# A minibinder against a winged helix-turn-helix regulator

An arginine on one of the target's helices stood out at this site, meeting both aromatic and acidic side chains of the starting 94-residue minibinder. The target was a winged helix-turn-helix transcriptional regulator from Bacillota.

Target sequence: MIQSGDFCREITALTDALLHLCQRKEKHLLKHAGITSVELRALQAVEEKRQTMRELAQHLGLSPSRVTRVVDSLSRKNLIKREDCPEDRRLCPVVLTPQGLECLKLGEEVLYRFQEQATSCLAEGEKQEVLSVLRRFVKAMEKGMAGE

Starting binder: GLEEILEAAFDKYADRLAKKLTPEEIEKLKAVIKKLAEKIPPEYREEFVEIAINVFLGMRPYPGDPGADFDEDLKKFEKFVEEDAEDIVELIKQ

The predicted pose of the binder on its target:
């Protein structure tokens, strides 16, 4: 039975390693699709439904200034646009352009291939075990953090 | 060298480039990317050039689509990359 202090030390090291590996995934996405991970998540959210800037910030868990930078970057790349809303600009939703939809599909494919290659050494049974454990771990952390 | 990096990257993405650009437009894009890459530290140029190509390909409408204007698209692209170059290099370093 693992001691509580050993578990906390081990999981801290593992989550730090995962964070560094996710940074490599970010670079891979930028290299092959021309967008960042947060930009891809924004495109996914906008495809799912039209959202105002405020709704998008809440969906992505970003500050108002951070979501503004993300939307500005996507707009300058011709991937999204704001719908015109004469009554109140704060209520204008963002929508995908045709290039934005194409880029979203490319980005999702790039990440799928990256994950497929990155986990290619795992047998199918090992993949199921990893998914099961990670789902439980994430749920446990979310529950433990919710008491703040 | 930078010329070899440019030729390799443009060969790598040749099929996608040909779908959106004429041969003359590809040469103009290459020239702009070369100019942008000269400002980048040599060790990051290869990844920077690939990122730049994919950023442009994402921005560029297909020929004949509404709003397709190569000169305007190229100017928007150059401005975007110039303004974001430091952020792009920072991501490459990770």
């Amino acid at each position: 039975m693992i001691q509580s202090g050993d578990f906390c030390r081990e999981i801290t090291a593992l989550t730090d390693a995962l964070l560094h590996l996710c940074q490599r995934k970010e670079k891979h996405l930028l290299k092959h699709a021309g967008i960042t991970s947060v930009e891809l998540r924004a495109l996914q959210a906008v495809e799912e439904k039209r959202q105002t800037m405020r709704e998008l910030a809440q969906h992505l868990g970003l500050s108002p200034s951070r979501v503004t930078r993300v939307v500005d970057s996507l707009s300058r790349k011709n991937l999204i646009k704001r719908e015109d809303c004469p009554e109140d600009r704060r209520l204008c939703p963002v929508v995908l352009t045709p290039q934005g939809l194409e880029c979203l599909k490319l980005g999702e494919e790039v990440l799928y291939r990256f994950q497929e290659q990155a986990t290619s050494c795992l047998a199918e049974g090992e993949k199921q075990e990893v998914l099961s454990v990670l789902r439980r771990f994430v749920k446990a952390m979310e529950k433990g953090m919710a008491g703040e | 060298g930078l010329e070899e990096i440019l030729e390799a990257a443009f060969d790598k993405y040749a099929d996608r480039l040909a779908k959106k650009l004429t041969p003359e437009e590809i040469e103009k894009l290459k020239a702009v990317i070369k100019k942008l890459a000269e400002k980048i530290p040599p060790e990051y140029r290869e990844e920077f050039v690939e990122i730049a190509i994919n950023v442009f390909l994402g921005m560029r409408p297909y020929p004949g689509d509404p709003g397709a204007d190569f000169d305007e698209d190229l100017k928007k692209f150059e401005k975007f990359v110039e303004e974001d170059a430091e952020d792009i290099v920072e991501l490459i370093k990770q």

All structures and effects on binding were computed predictions, and none was measured. Each step made one or more replacements in the template, meaning the best binder so far.

## Around target K31 and H32

The first step introduced E47D in binder helix 3, and predicted binding became tighter. E47 had only grazed target K27, whereas the shorter aspartate formed salt bridges with target K27 and K31. It probably held its charge in a better position between the lysines. D47 entered the template.

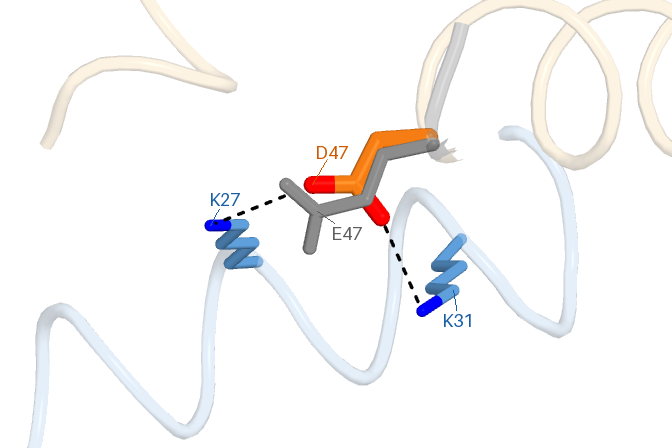
E47D beside target K27 and K31, with the old side chain in gray, the new one in orange and target residues in blue. Throughout, dashed lines are the polar contacts of just the one model drawn; the text follows the consensus of the predictions, so the two can differ.

When it came to Y13D in helix 1, modelled binding got far worse. The tyrosine had hydrogen-bonded to target H32, and without it no reliable complex was predicted. Aspartate may have lacked both the reach to that histidine and the bulk to support the binder's helices.

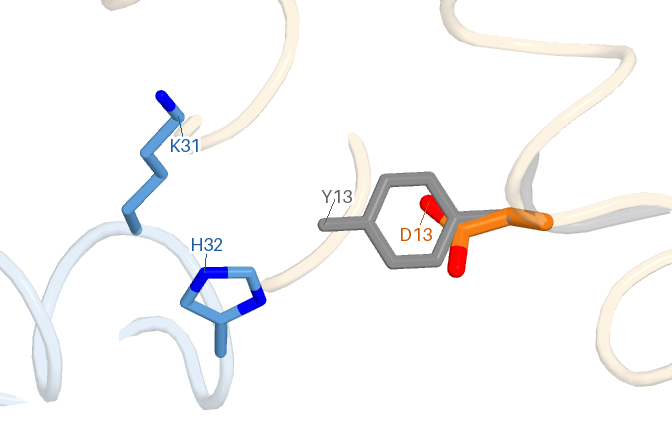
Y13D laid onto the template's pose, near target K31 and H32.

## Target R76 and its surroundings

The E83T mutant, in helix 4, looked like a wash in the prediction. The glutamate's salt bridge to target R76 gave way to a faint touch from threonine. That bridge appeared dispensable, perhaps because binder D84 also paired with the arginine. The template kept E83.

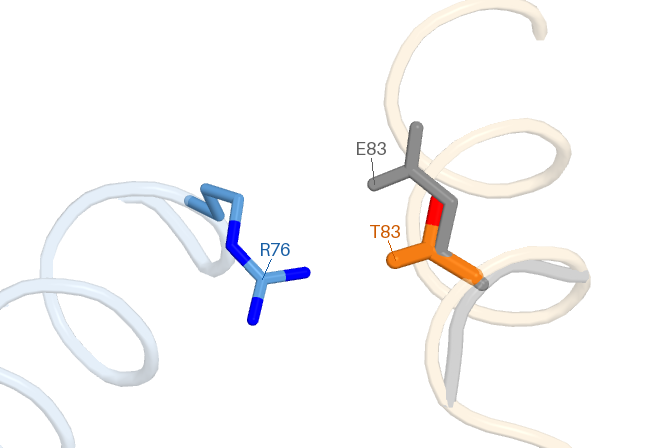
E83T beside target R76.

Predicted affinity for the variant combining R16S in helix 1 and D84N in helix 4 fell sharply. R16 had brushed target H32 and L106, while serine made no lasting contact. Neutral N84 lost the salt bridge to target R76. Binder P61 also left target Q99, and the backbone of binder I92 lost its hydrogen bond to target K27. Either replacement could have been responsible.

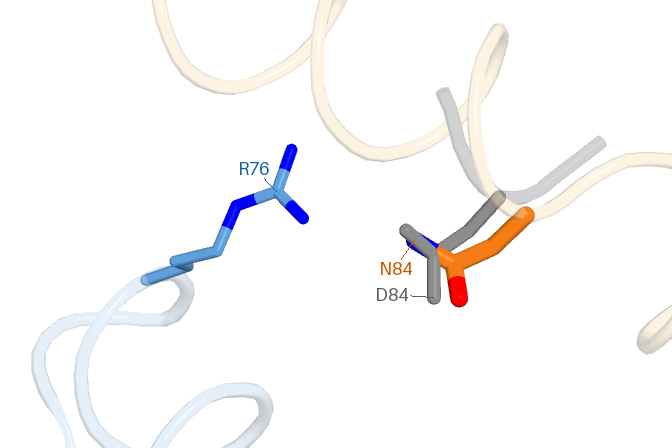
D84N beside target R76.

With E50D, M59Y and Y62F introduced together, expected binding was much looser. Binder E50 had lain against target K31 and formed a salt bridge with it. M59 had rested on target K77, its backbone hydrogen-bonded to target N78, and loop residue Y62 had leaned on and hydrogen-bonded to target E102. Phenylalanine lacks the hydroxyl for such a bond, but with no dependable pose the three effects could not be separated.

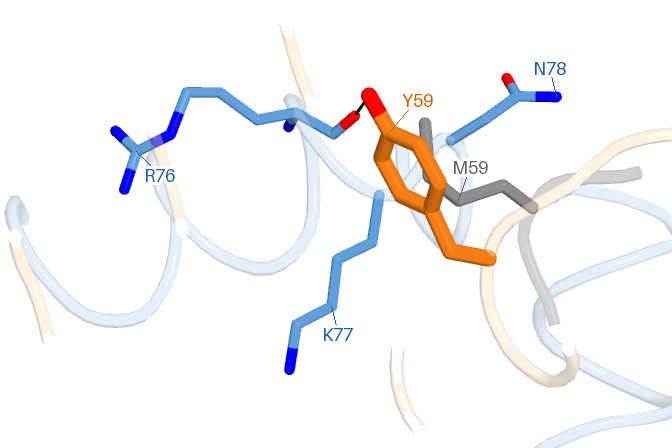
M59Y near target R76, K77 and N78.

As for F80A in helix 4, computed binding got worse. The ring had lain against target R76 and K77, whose long carbon stems suit a nonpolar partner, and alanine hardly reached them. Binder D73 and K76 gained hydrogen bonds to target N78 and binder L91 met target E26, while binder N54 left target A33. The gains apparently did not make up for the missing ring.

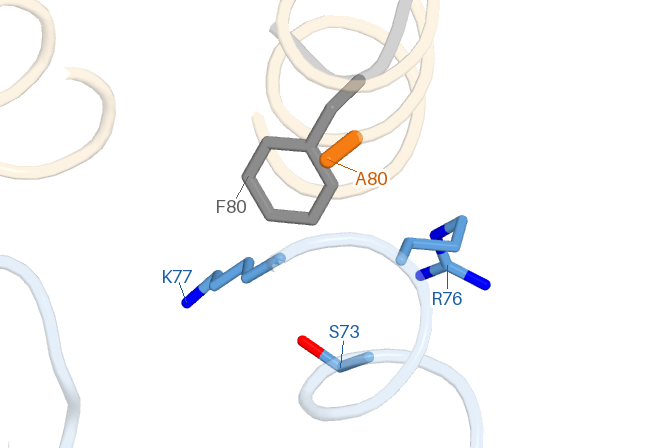
F80A near target S73, R76 and K77.

The F80D mutant looked like a large step backward in the model, with no convincing bound arrangement. Although target R76 and K77 are positively charged, an acid seemed a poor substitute for the broad surface of phenylalanine.

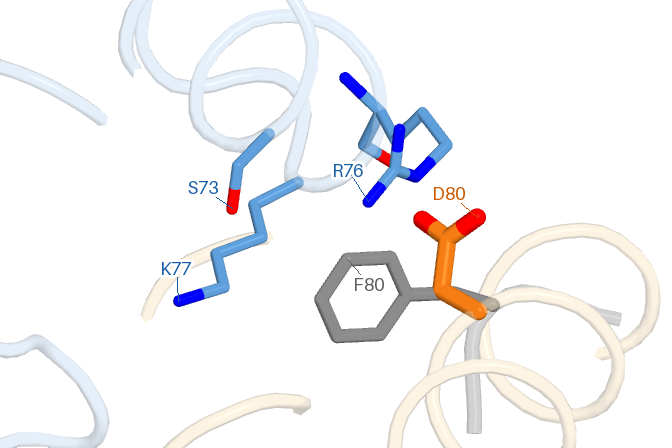
F80D near target S73, R76 and K77.

## Helix 4 along the target

Predicted affinity for the L91I variant went up. Leucine had packed against target L30, and isoleucine kept that contact while also fitting against target E26 and K27. Branching closer to the backbone probably suited this patch of leucine and side-chain stems. I91 was carried forward.

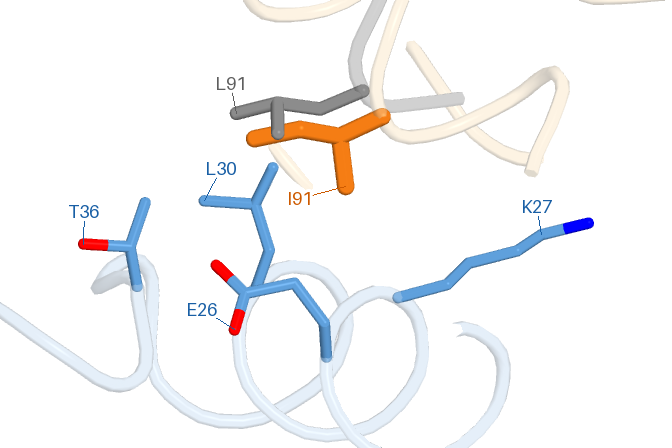
L91I among target E26, K27, L30 and T36.

When F80D was introduced on this updated template, predicted binding was again much looser. This time a pose emerged, with D80 forming a salt bridge to target R76, but binder E83 and D84 lost theirs and binder V55 came away from target K77. Binder D73 and K76 gained hydrogen bonds to target N78. The added acid seemed to displace its neighbors from the arginine while giving up the ring's packing.

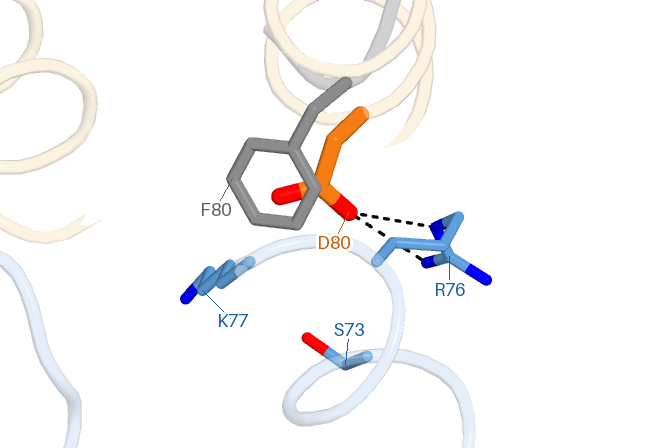
F80D on the I91 template, near target S73, R76 and K77.

## The central face and its edges

In the case of R16Y, modelled binding got far worse. Arginine had only skimmed target H32 and L106, and tyrosine found no stable partner. Binder V55 and P61 lost their packing on target K77 and Q99 respectively, though binder K76 gained a hydrogen bond to target N78. R16's light contacts did not explain so large a drop. It may have helped position the binder, which would also fit the earlier R16S variant.

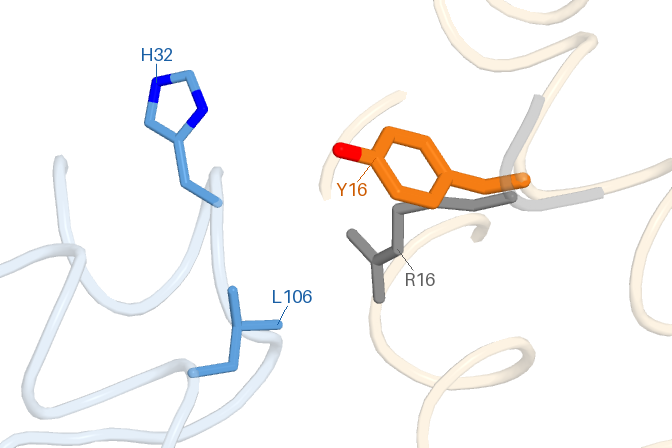
R16Y near target H32 and L106.

The mutant carrying N54W, R60H and E83Y looked like a major setback in the prediction, and gave no trustworthy pose. Binder N54 had hydrogen-bonded to the backbone of target K31 and nestled against target H32. R60 had only grazed target Q99, and E83 had paired with target R76. Tryptophan could have crowded the asparagine's place, but that replacement was not tested alone.

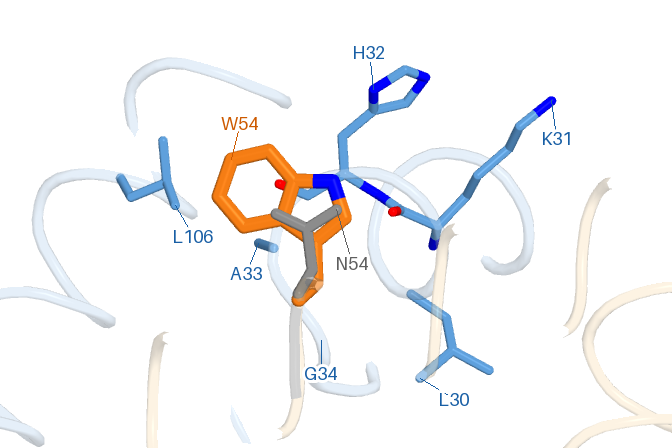
N54W laid onto the template's pose, among target L30, K31, H32, A33, G34 and L106.

Predicted affinity for the M59H variant dropped steeply, and no reliable complex was found. Flexible methionine had lain along target K77, with its backbone bonded to target N78. A rigid, polar ring probably fitted that space poorly, as the tyrosine tried earlier may have done.

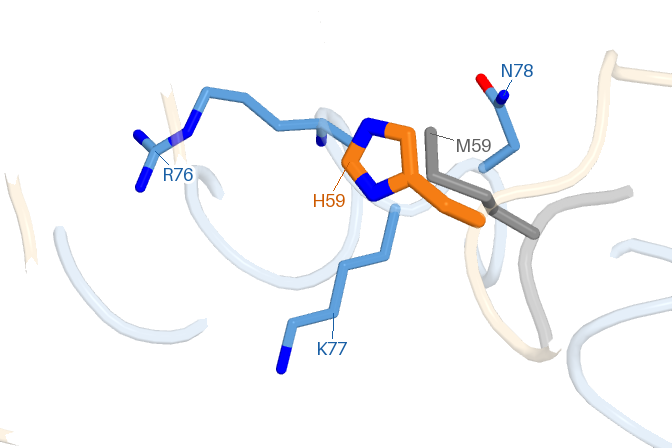
M59H near target R76, K77 and N78.

Introducing D47T with K76E gave far looser expected binding and left the pose unresolved. Threonine removed the charge that had paired with target K27 and K31. Binder K76 had no consistent contact in this template, but reversing its charge added another acid to helix 4. Either change might have contributed.

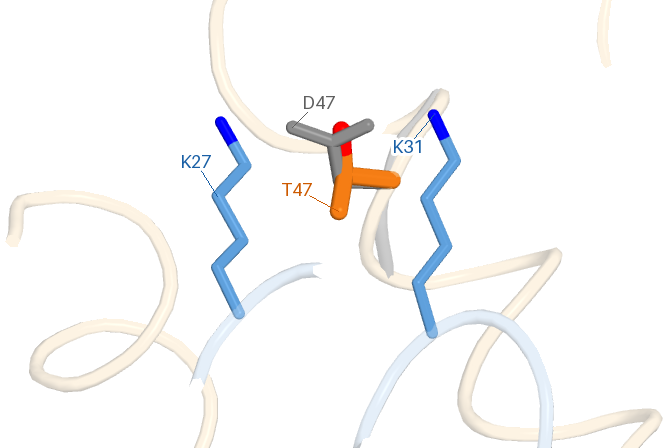
D47T laid onto the template's pose, beside target K27 and K31.

For E83D with I91S, computed binding got worse. D83 fell short of a salt bridge to target R76, and small, polar S91 only brushed target K27 and L30, where isoleucine had packed closely. Since E83T had given up the same bridge at no clear cost, the serine was the likelier cause, though this was not isolated.

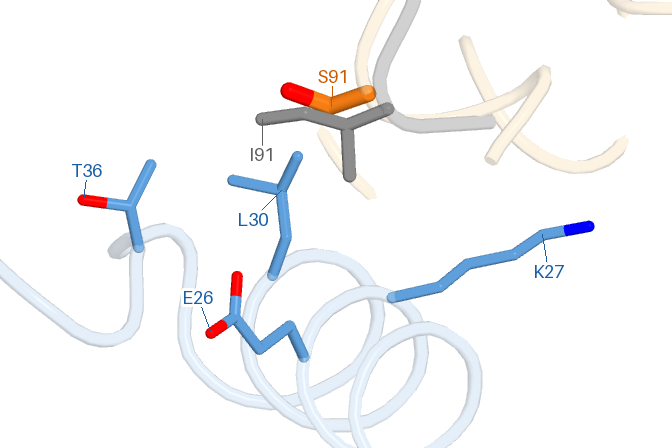
I91S among target E26, K27, L30 and T36.

## The loop and flanking helices

The mutant with P61G in the loop and V81I in helix 4 looked like an improvement in the model. Glycine kept little of proline's contact with target Q99, but the backbone of binder M59 gained a hydrogen bond to that glutamine, and binder K76 gained one to target N78. Neither valine nor isoleucine at 81 made lasting target contact. A more flexible loop or better internal packing could have helped, and both replacements joined the template.

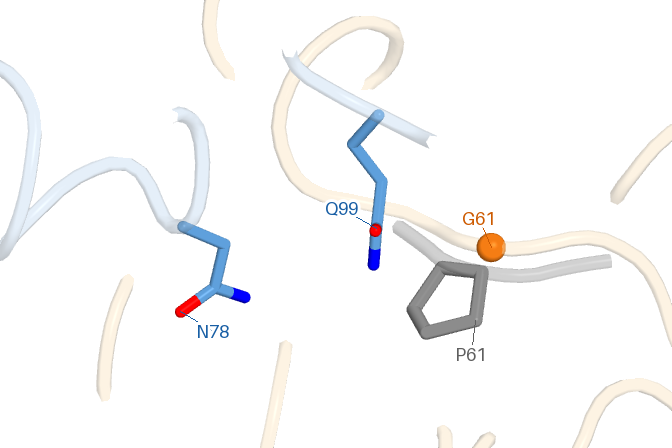
P61G near target N78 and Q99.

Predicted affinity for the variant with V55I, E72K and D84E went up. I55 packed against target G34 and K77 as valine had, E84 preserved the salt bridge to target R76, and position 72 stayed without a steady partner. The unchanged contacts left the gain unexplained, although the larger side chains at 55 and 84 may have fitted more closely. All three were retained.

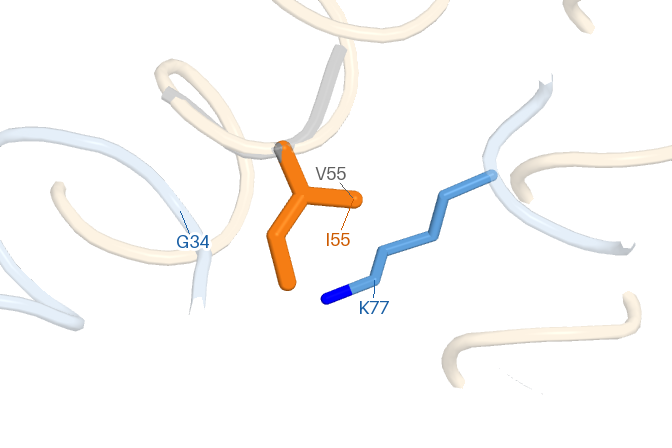
V55I beside target G34 and K77.

Once I51F and K76S were introduced, modelled binding was much looser, with no credible pose. Binder I51 had sat against target L30 and K31, and binder K76 by then lay along target R76 and hydrogen-bonded to target N78. Phenylalanine may have been too bulky, serine too short, or both.

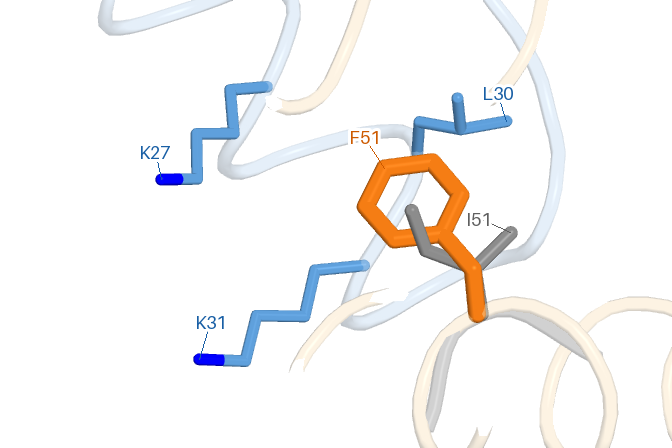
I51F laid onto the template's pose, near target K27, L30 and K31.

## The whole interface

The best design carried E47D, V55I, P61G, E72K, V81I, D84E and L91I. Its predicted binding was far better than that of the start, and its interface was modelled with confidence.

Final binder: GLEEILEAAFDKYADRLAKKLTPEEIEKLKAVIKKLAEKIPPEYREDFVEIAINIFLGMRGYPGDPGADFDKDLKKFEKFIEEEAEDIVEIIKQ

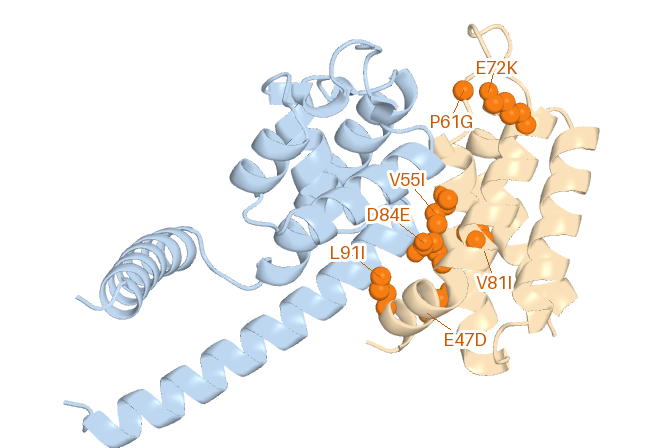
The final complex, with the target in pale blue, the binder in pale orange and side chains that differ from the start as orange spheres.

The predictions favored a binder that combined acids for the target's basic side chains with nonpolar packing along their stems. Around target K27, L30 and K31, this meant aspartate at binder 47 and isoleucine at 91, supported by E50 and I51. Around target R76 and K77, it meant phenylalanine at 80 and methionine at 59, accompanied by I55 and an acid at 84. The acid at 83 appeared optional.

Polar contacts completed the modelled interface: binder N54 with the backbone of target K31, K20 and Y62 with target E102, K76 with target N78, D87 with target R69, and the M59 backbone with target N78 and Q99. The predictions also favored keeping binder Y13 and R16. They argued against a small or acidic residue at 80 and histidine at 59 and, less certainly because other replacements came with them, against bulky rings at 51, 54 or 59, serine at 91 and loss of charge at 47 or 84.